Designing a minibinder against SigW

The target is the ECF RNA polymerase sigma factor SigW: MTVTREPRLGEPPPGETADRPERPDRGEAIDFDGLYHAHFRSLTLQLAAYCGDLSQAQDLVQEAFCRAFARWSRVSRYDDPVAWVRRVAWNLATSRWRRLRTAQSWLHRQREEHVPGPGPDRVALTAALAQLPTPQRRAVVLHYLADLSVVQIAEQEGVPEGTVKSWLHRGRAALAAQLTTTNEVNHHD

The starting binder is a helical miniprotein of 65 residues: MITLVDYLENEASPETRELFIDRVAELIVREAGTGETKEEVKEELRKMSIEERYELFLYYIAKSQ

Predicted structure:
Amino acid sequence: MTVTREPRLGEPPPGETADRPERPDRGEAIDFDGLYHAHFRSLTLQLAAYCGDLSQAQDLVQEAFCRAFARWSRVSRYDDPVAWVRRVAWNLATSRWRRLRTAQSWLHRQREEHVPGPGPDRVALTAALAQLPTPQRRAVVLHYLADLSVVQIAEQEGVPEGTVKSWLHRGRAALAAQLTTTNEVNHHD
Amino acid sequence: MITLVDYLENEASPETRELFIDRVAELIVREAGTGETKEEVKEELRKMSIEERYELFLYYIAKSQ
Repeated sequence: MTVTREPRLGEPPPGETADRPERPDRGEAIDFDGLYHAHFRSLTLQLAAYCGDLSQAQDLVQEAFCRAFARWSRVSRYDDPVAWVRRVAWNLATSRWRRLRTAQSWLHRQREEHVPGPGPDRVALTAALAQLPTPQRRAVVLHYLADLSVVQIAEQEGVPEGTVKSWLHRGRAALAAQLTTTNEVNHHD
Repeated sequence: MITLVDYLENEASPETRELFIDRVAELIVREAGTGETKEEVKEELRKMSIEERYELFLYYIAKSQ
């Protein structure tokens, strides 16, 4: 097994020294461990909020970072390496979450019935994000937890900005409706 | 289905809980316009339960725009 010094297939071997020197690890450039430690928890929070499966959120984020590590020579040269990792993580979550949700529903029906707890207004509010339709929930999590602009969400999701704006508008409106039901006691004026 | 509140209560590390507090505080500073610093808002959020922070998060999302 070749150690970390694999051949550089995309670069011709120089008949002379490369035109620009091979840069050593720059002190200002984020290395893989730095990127991992800076972003793993944020991505896990995002995916956990989206899919509701905590173990799978961690596994999917870990897988995304494993893919970045395997491609680190390319990923580290991108303008925004975390955007690459986030896109991979969310792509994995979108397809894996659908499959895992189907299997999870089957497992829950086999083992025990999932029922809401008592206190319907309180329980409904704590599940408010989970109750959003998938595109609205995705947009809300990306915008408010991942801090992406409408343009960035549109690029990541492969949709027009108008679609993202519509998802956010409907997501906010759905949350407002849930809060109005819960807040009627708290708004006495 | 497991909610964000369930995750923050049962699985999230202290660092992840603090990250959520940071996101809620950023949203509050942006939307409430009270002049408080983000750190002042975070200090108040740390005194609250996870459910209270989540409810504030939802409230200020709904209020944005």

The site has two main patches. The binder's first helix lies against target L45, A48, A49 and L54. Its fourth helix covers a largely hydrophobic surface including target L125, L129, Y144 and L175, flanked by R122 and R172, while its second helix spans both patches. All the structures and binding effects here come from computation rather than measurement. Mutations are always in the binder, and each mutant is compared with its parent, the best design up to that point.

M1Q+E51L+R53Q is predicted to leave binding about the same. L51 packs against target R122 and L125, where the glutamate barely reached the surface. The binder shifts, however, and its first residue, Y7 and T16 give up contacts, so gains and losses may cancel. Position 53 makes no steady contact either way. We keep the parent.

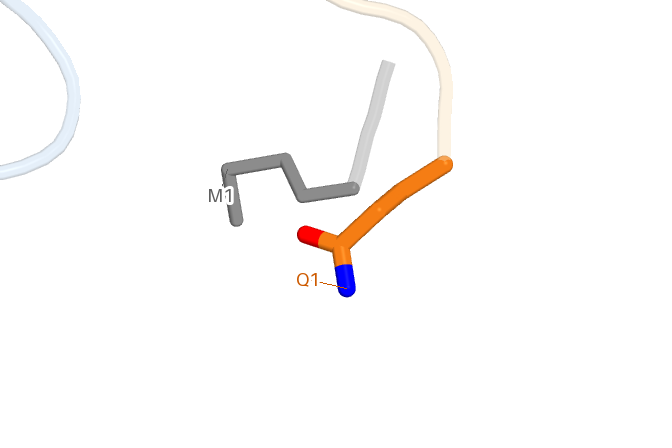
M1Q, with the old binder laid onto the new pose and no target residue near enough to draw; close-ups show old side chains in gray, new ones in orange and target residues in blue. Each close-up shows one of several predicted models, with close polar atoms joined by dashes; the discussion ignores those that don't recur across predictions.

L4E+I61P is a far poorer predicted binder, with no reliable placement on the target. In the parent, L4 touches target A49, and I61 sits against target Y144 and L175. A charge in a nonpolar contact and a proline inside a helix are both plausible causes.

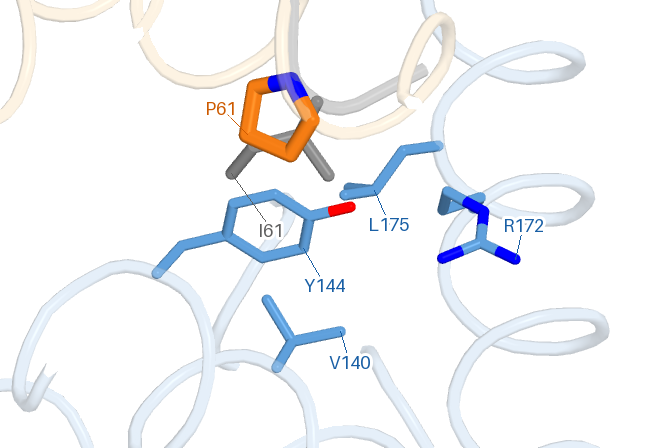
I61P overlaid on the parent's pose, near target V140, Y144, R172 and L175.

L27F+R30K+S64V is predicted to weaken binding severely, leaving the complex uncertain. Binder L27 packs on target Y144 and S64 hydrogen-bonds to it, while R30 only grazes target D147. Added bulk and a lost hydroxyl could both disturb the fit around that tyrosine, but we cannot separate the effects.

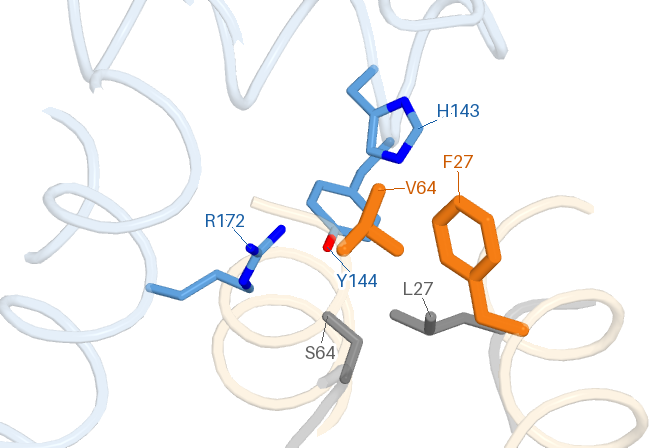
S64V and L27F overlaid on the parent's pose, beside target H143, Y144 and R172.

E26K+E51L+E55R is a better predicted binder. K26 forms a salt bridge with target D147, where the glutamate had no steady partner, and L51 again packs on target R122 and L125. Position 55 keeps its contact with L125 but trades a salt bridge with R122 for one with target D121. As the pose shifts, binder D6 and E9 pair with R122. Better charge matching is a reasonable explanation, though no single mutation can take the credit. This mutant becomes the parent.

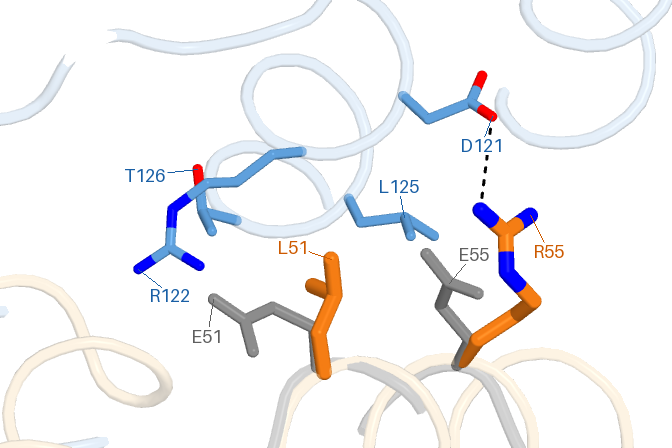
E55R and E51L with target D121, R122, L125 and T126.

M1Q+Y59K is predicted to strengthen binding greatly. Before and after, position 1 only brushes target G52 and position 59 only brushes target L179. Binder L19 gains packing on target L45, but the contacts do not explain so large an effect. Both mutations carry forward.

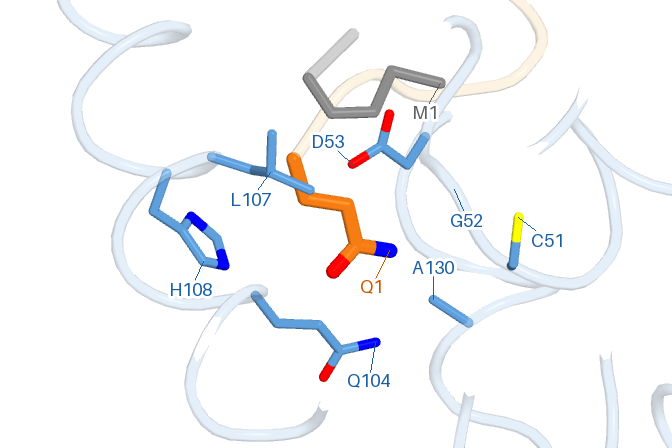
M1Q with nearby target residues, including C51, G52 and D53.

With T3N, predicted binding is essentially unchanged. Asparagine rests on target T126 as threonine did, so either small polar residue seems to serve. The parent stays.

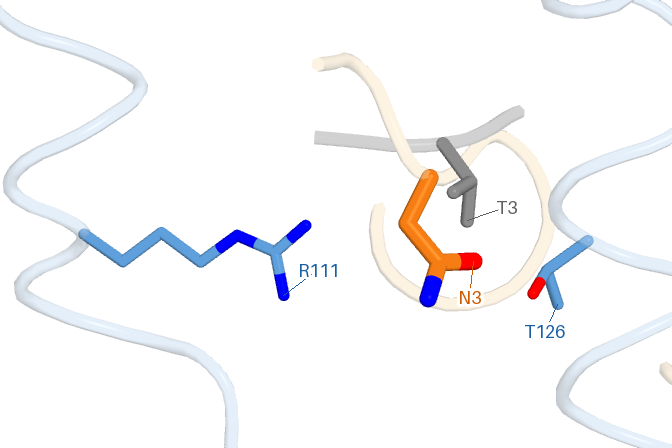
T3N beside target R111 and T126.

D6E also makes little difference to predicted binding. The aspartate's salt bridge with target R122 fades to a glancing contact with glutamate. Perhaps a negative charge nearby is enough, without that exact pairing. We retain D6.

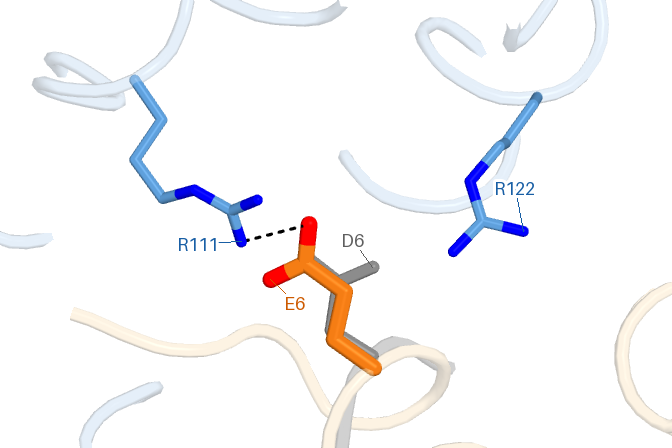
D6E beside target R111 and R122.

L58Y+A62F is a much poorer predicted binder, and no convincing complex emerges. In the parent, L58 packs on target L129 and L179, and A62 on target L175 and A176. These neighbors lie one helical turn apart, and their snug contacts probably cannot accommodate both aromatic rings.

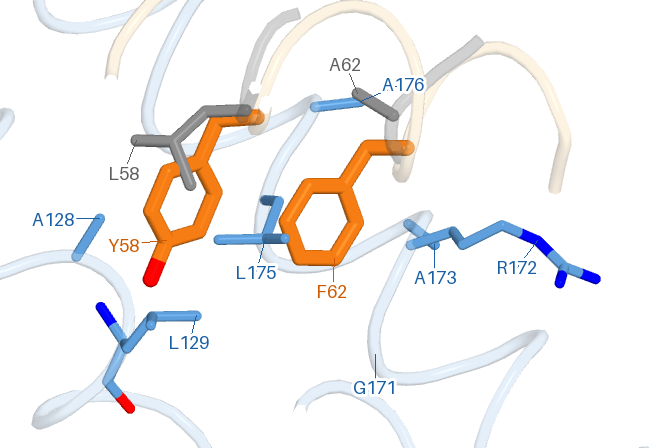
L58Y and A62F overlaid on the parent's pose, near target A128, L129, L175 and A176.

Q65S is predicted to bind about as well as the parent. Glutamine and serine both make only marginal contact with target R172, so shortening this terminal side chain gives up little. Binder L58 picks up target L125, but the mutant is not adopted.

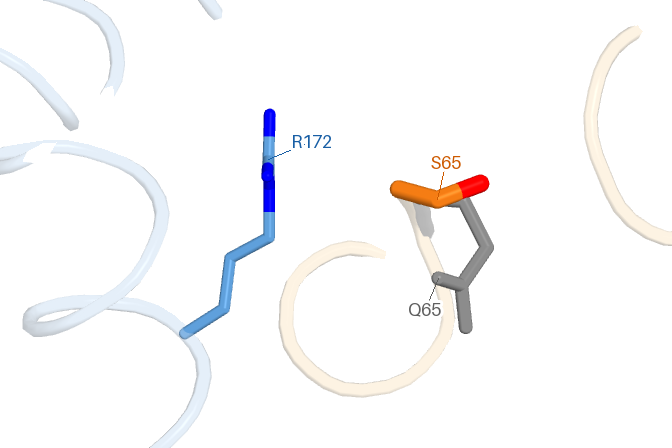
Q65S beside target R172.

Q65W is predicted to weaken binding. The tryptophan packs on target R172, but binder S64 loses its packing on target Y144 and exchanges its backbone hydrogen bond to R172 for a different one. The large ring may gain its contact at its neighbor's expense.

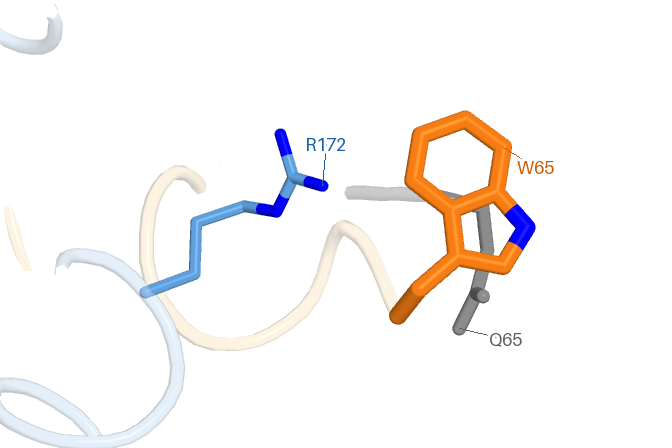
Q65W beside target R172.

For N10H+S64D, predicted binding hardly moves. Position 10 has no steady contact with either side chain. D64 preserves serine's hydrogen bond and packing with target Y144, along with the backbone bond to target R172, suggesting that another small hydrogen-bonding residue can do this job. The parent is unchanged.

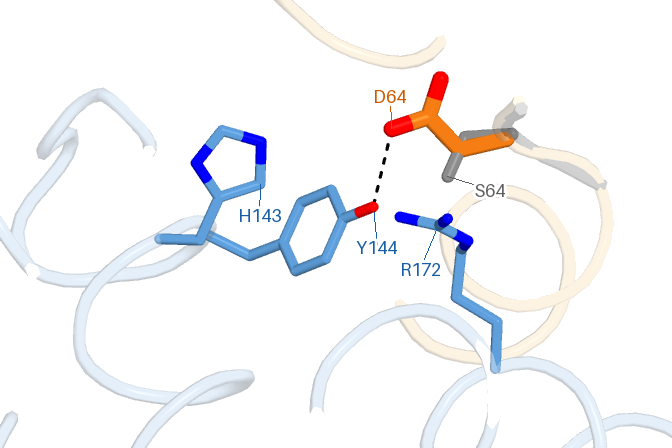
S64D with target H143, Y144 and R172.

F20N+L58Y+I61V is predicted to weaken binding drastically, with no dependable binding arrangement. The parent's F20 covers target L145, L58 meets target L129 and L179, and I61 meets target V140, Y144 and L175. One contact becomes polar, one bulkier and one smaller, and any of these could spoil the hydrophobic fit.

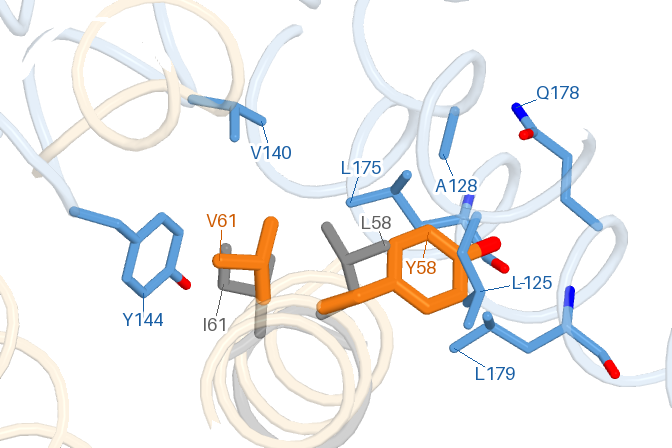
L58Y and I61V overlaid on the parent's pose, near target L125, V140, Y144, L175 and L179.

L58K alone is a far poorer predicted binder and cannot be placed with confidence. Here we can pin the loss on one position. Leucine sits against target L129 and L179, and lysine would probably have to bury its charge among those nonpolar side chains.

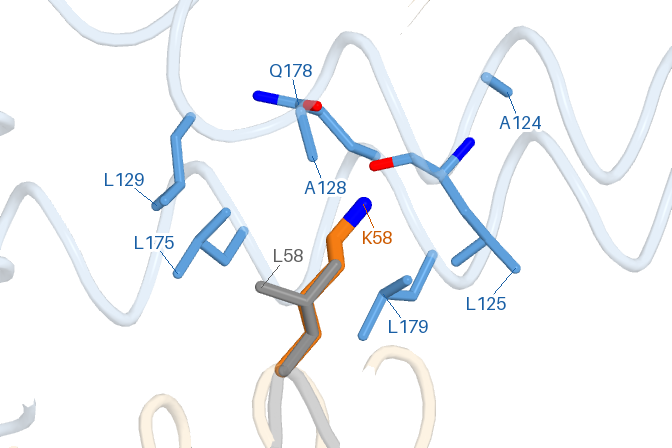
L58K overlaid on the parent's pose, among target L125, L129, L175 and L179.

S13D+L58F is predicted to weaken binding sharply, again without a trustworthy complex. Binder S13 had hydrogen-bonded to target R41, and L58 had packed on the target's leucines. Phenylalanine is hydrophobic, so alongside the tyrosine mutants this suggests that shape also matters at 58. However, S13D could be responsible too.

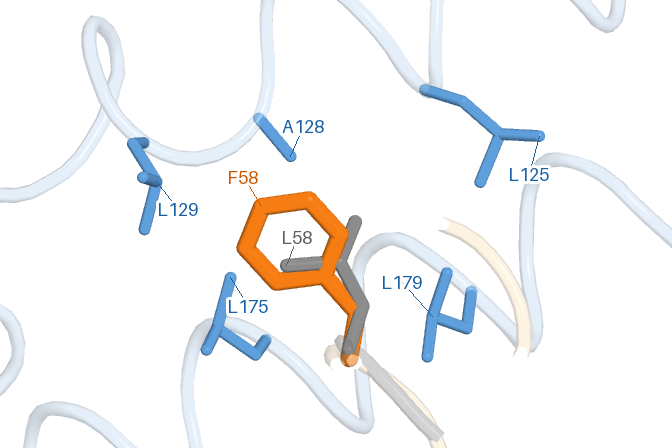
L58F overlaid on the parent's pose, among target L125, A128, L129, L175 and L179.

L27Q is a much poorer predicted binder, whose position on the target is unresolved. This single mutation puts a polar amide where leucine packed on target Y144. The tyrosine appears to need a well-fitting nonpolar partner here.

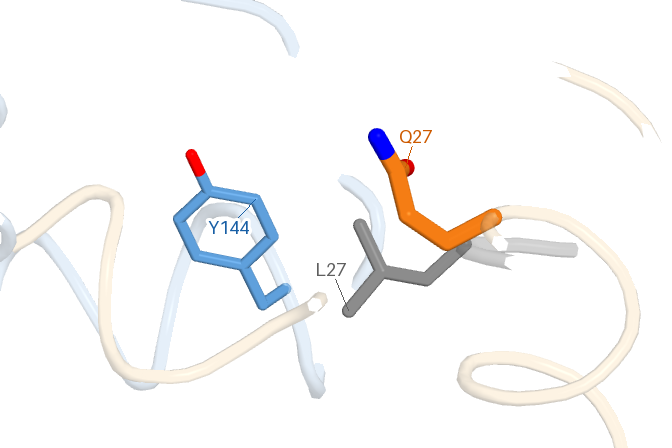
L27Q overlaid on the parent's pose, beside target Y144.

E11Y is predicted to strengthen binding. Glutamate packed only on target L54. Tyrosine keeps that contact and reaches target V3, while its backbone hydrogen-bonds to the backbone of target E6. The ring plausibly gives the target's N-terminal loop a surface to settle against. This mutant is our new parent.

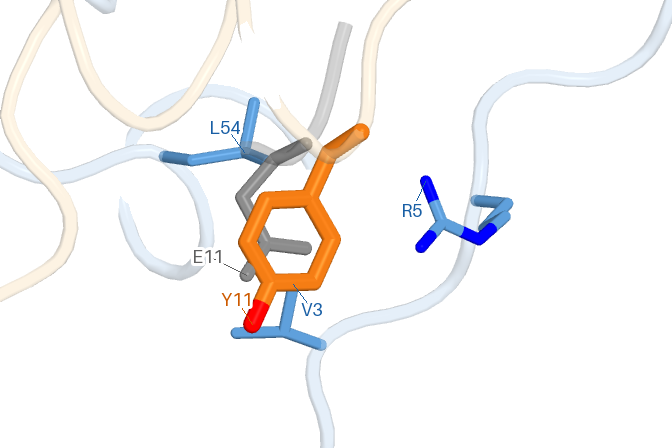
E11Y with target V3, R5 and L54.

Y11I+S13G is a far poorer predicted binder. I11 still touches target L54, but loses V3 and the backbone bond to target E6. G13 gives up serine's hydrogen bonds to target E6 and R41, and binder Y7 loses target A48. Both mutations seem to loosen the hold on the N-terminal loop, and their shares of the loss are unknown.

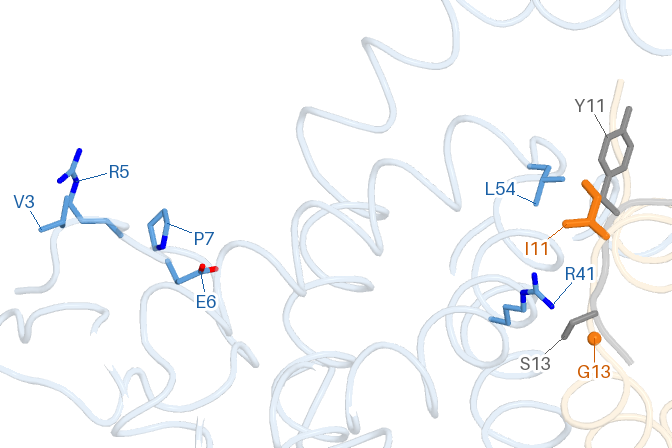
Y11I and S13G with target V3, R5, E6, R41 and L54.

D6N is predicted to weaken binding. Asparagine is close to aspartate in size but neutral, and it loses the salt bridge to target R122 without finding another steady partner. Since glutamate was tolerated in an earlier parent, the charge probably matters more than the precise geometry. We keep D6.

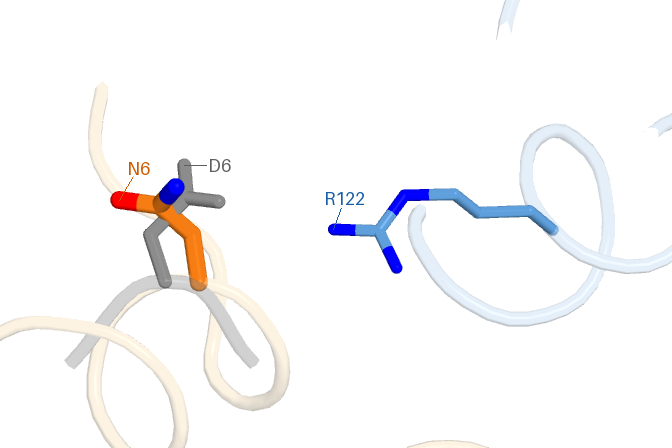
D6N beside target R122.

The best design overall carries M1Q+E11Y+E26K+E51L+E55R+Y59K. It is a far better predicted binder than the starting design, with a confidently modelled interface.

Its sequence is: QITLVDYLENYASPETRELFIDRVAKLIVREAGTGETKEEVKEELRKMSILERYRLFLKYIAKSQ

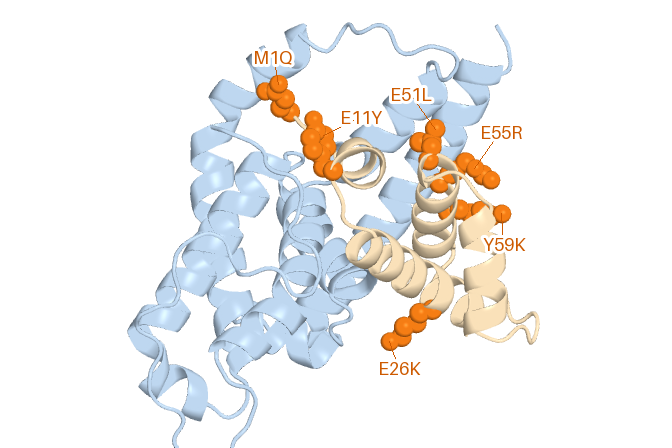
The whole final complex, with the target in pale blue, the binder in pale orange and side chains that differ from the start as orange spheres.

So what does SigW want from a binder? The predictions favor a closely fitted hydrophobic center, with leucine at binder position 58 against target L125, L129 and L179, and leucine at 27 against target Y144. Binder F20, F57, I61 and A62 complete that surface, although their individual contributions are not isolated. At the other patch, the predictions favor tyrosine at 11, against target V3 and L54, with binder Y7 packing nearby and S13 hydrogen-bonding to target E6 and R41.

Around this center, they favor a negative charge at binder position 6 near target R122, and a small hydrogen-bonding residue at 64 beside target Y144. K26 facing target D147, with L51 and R55 on target L125, is favored as a group, as is Q1 with K59, for reasons that remain unclear. The changes to avoid are a charge at 58, a polar side chain at 27, a neutral amide at 6 and a bulky ring at 65. Aromatic rings at 58 or 62 and proline at 61 also look unfavorable, though they appear only alongside other mutations.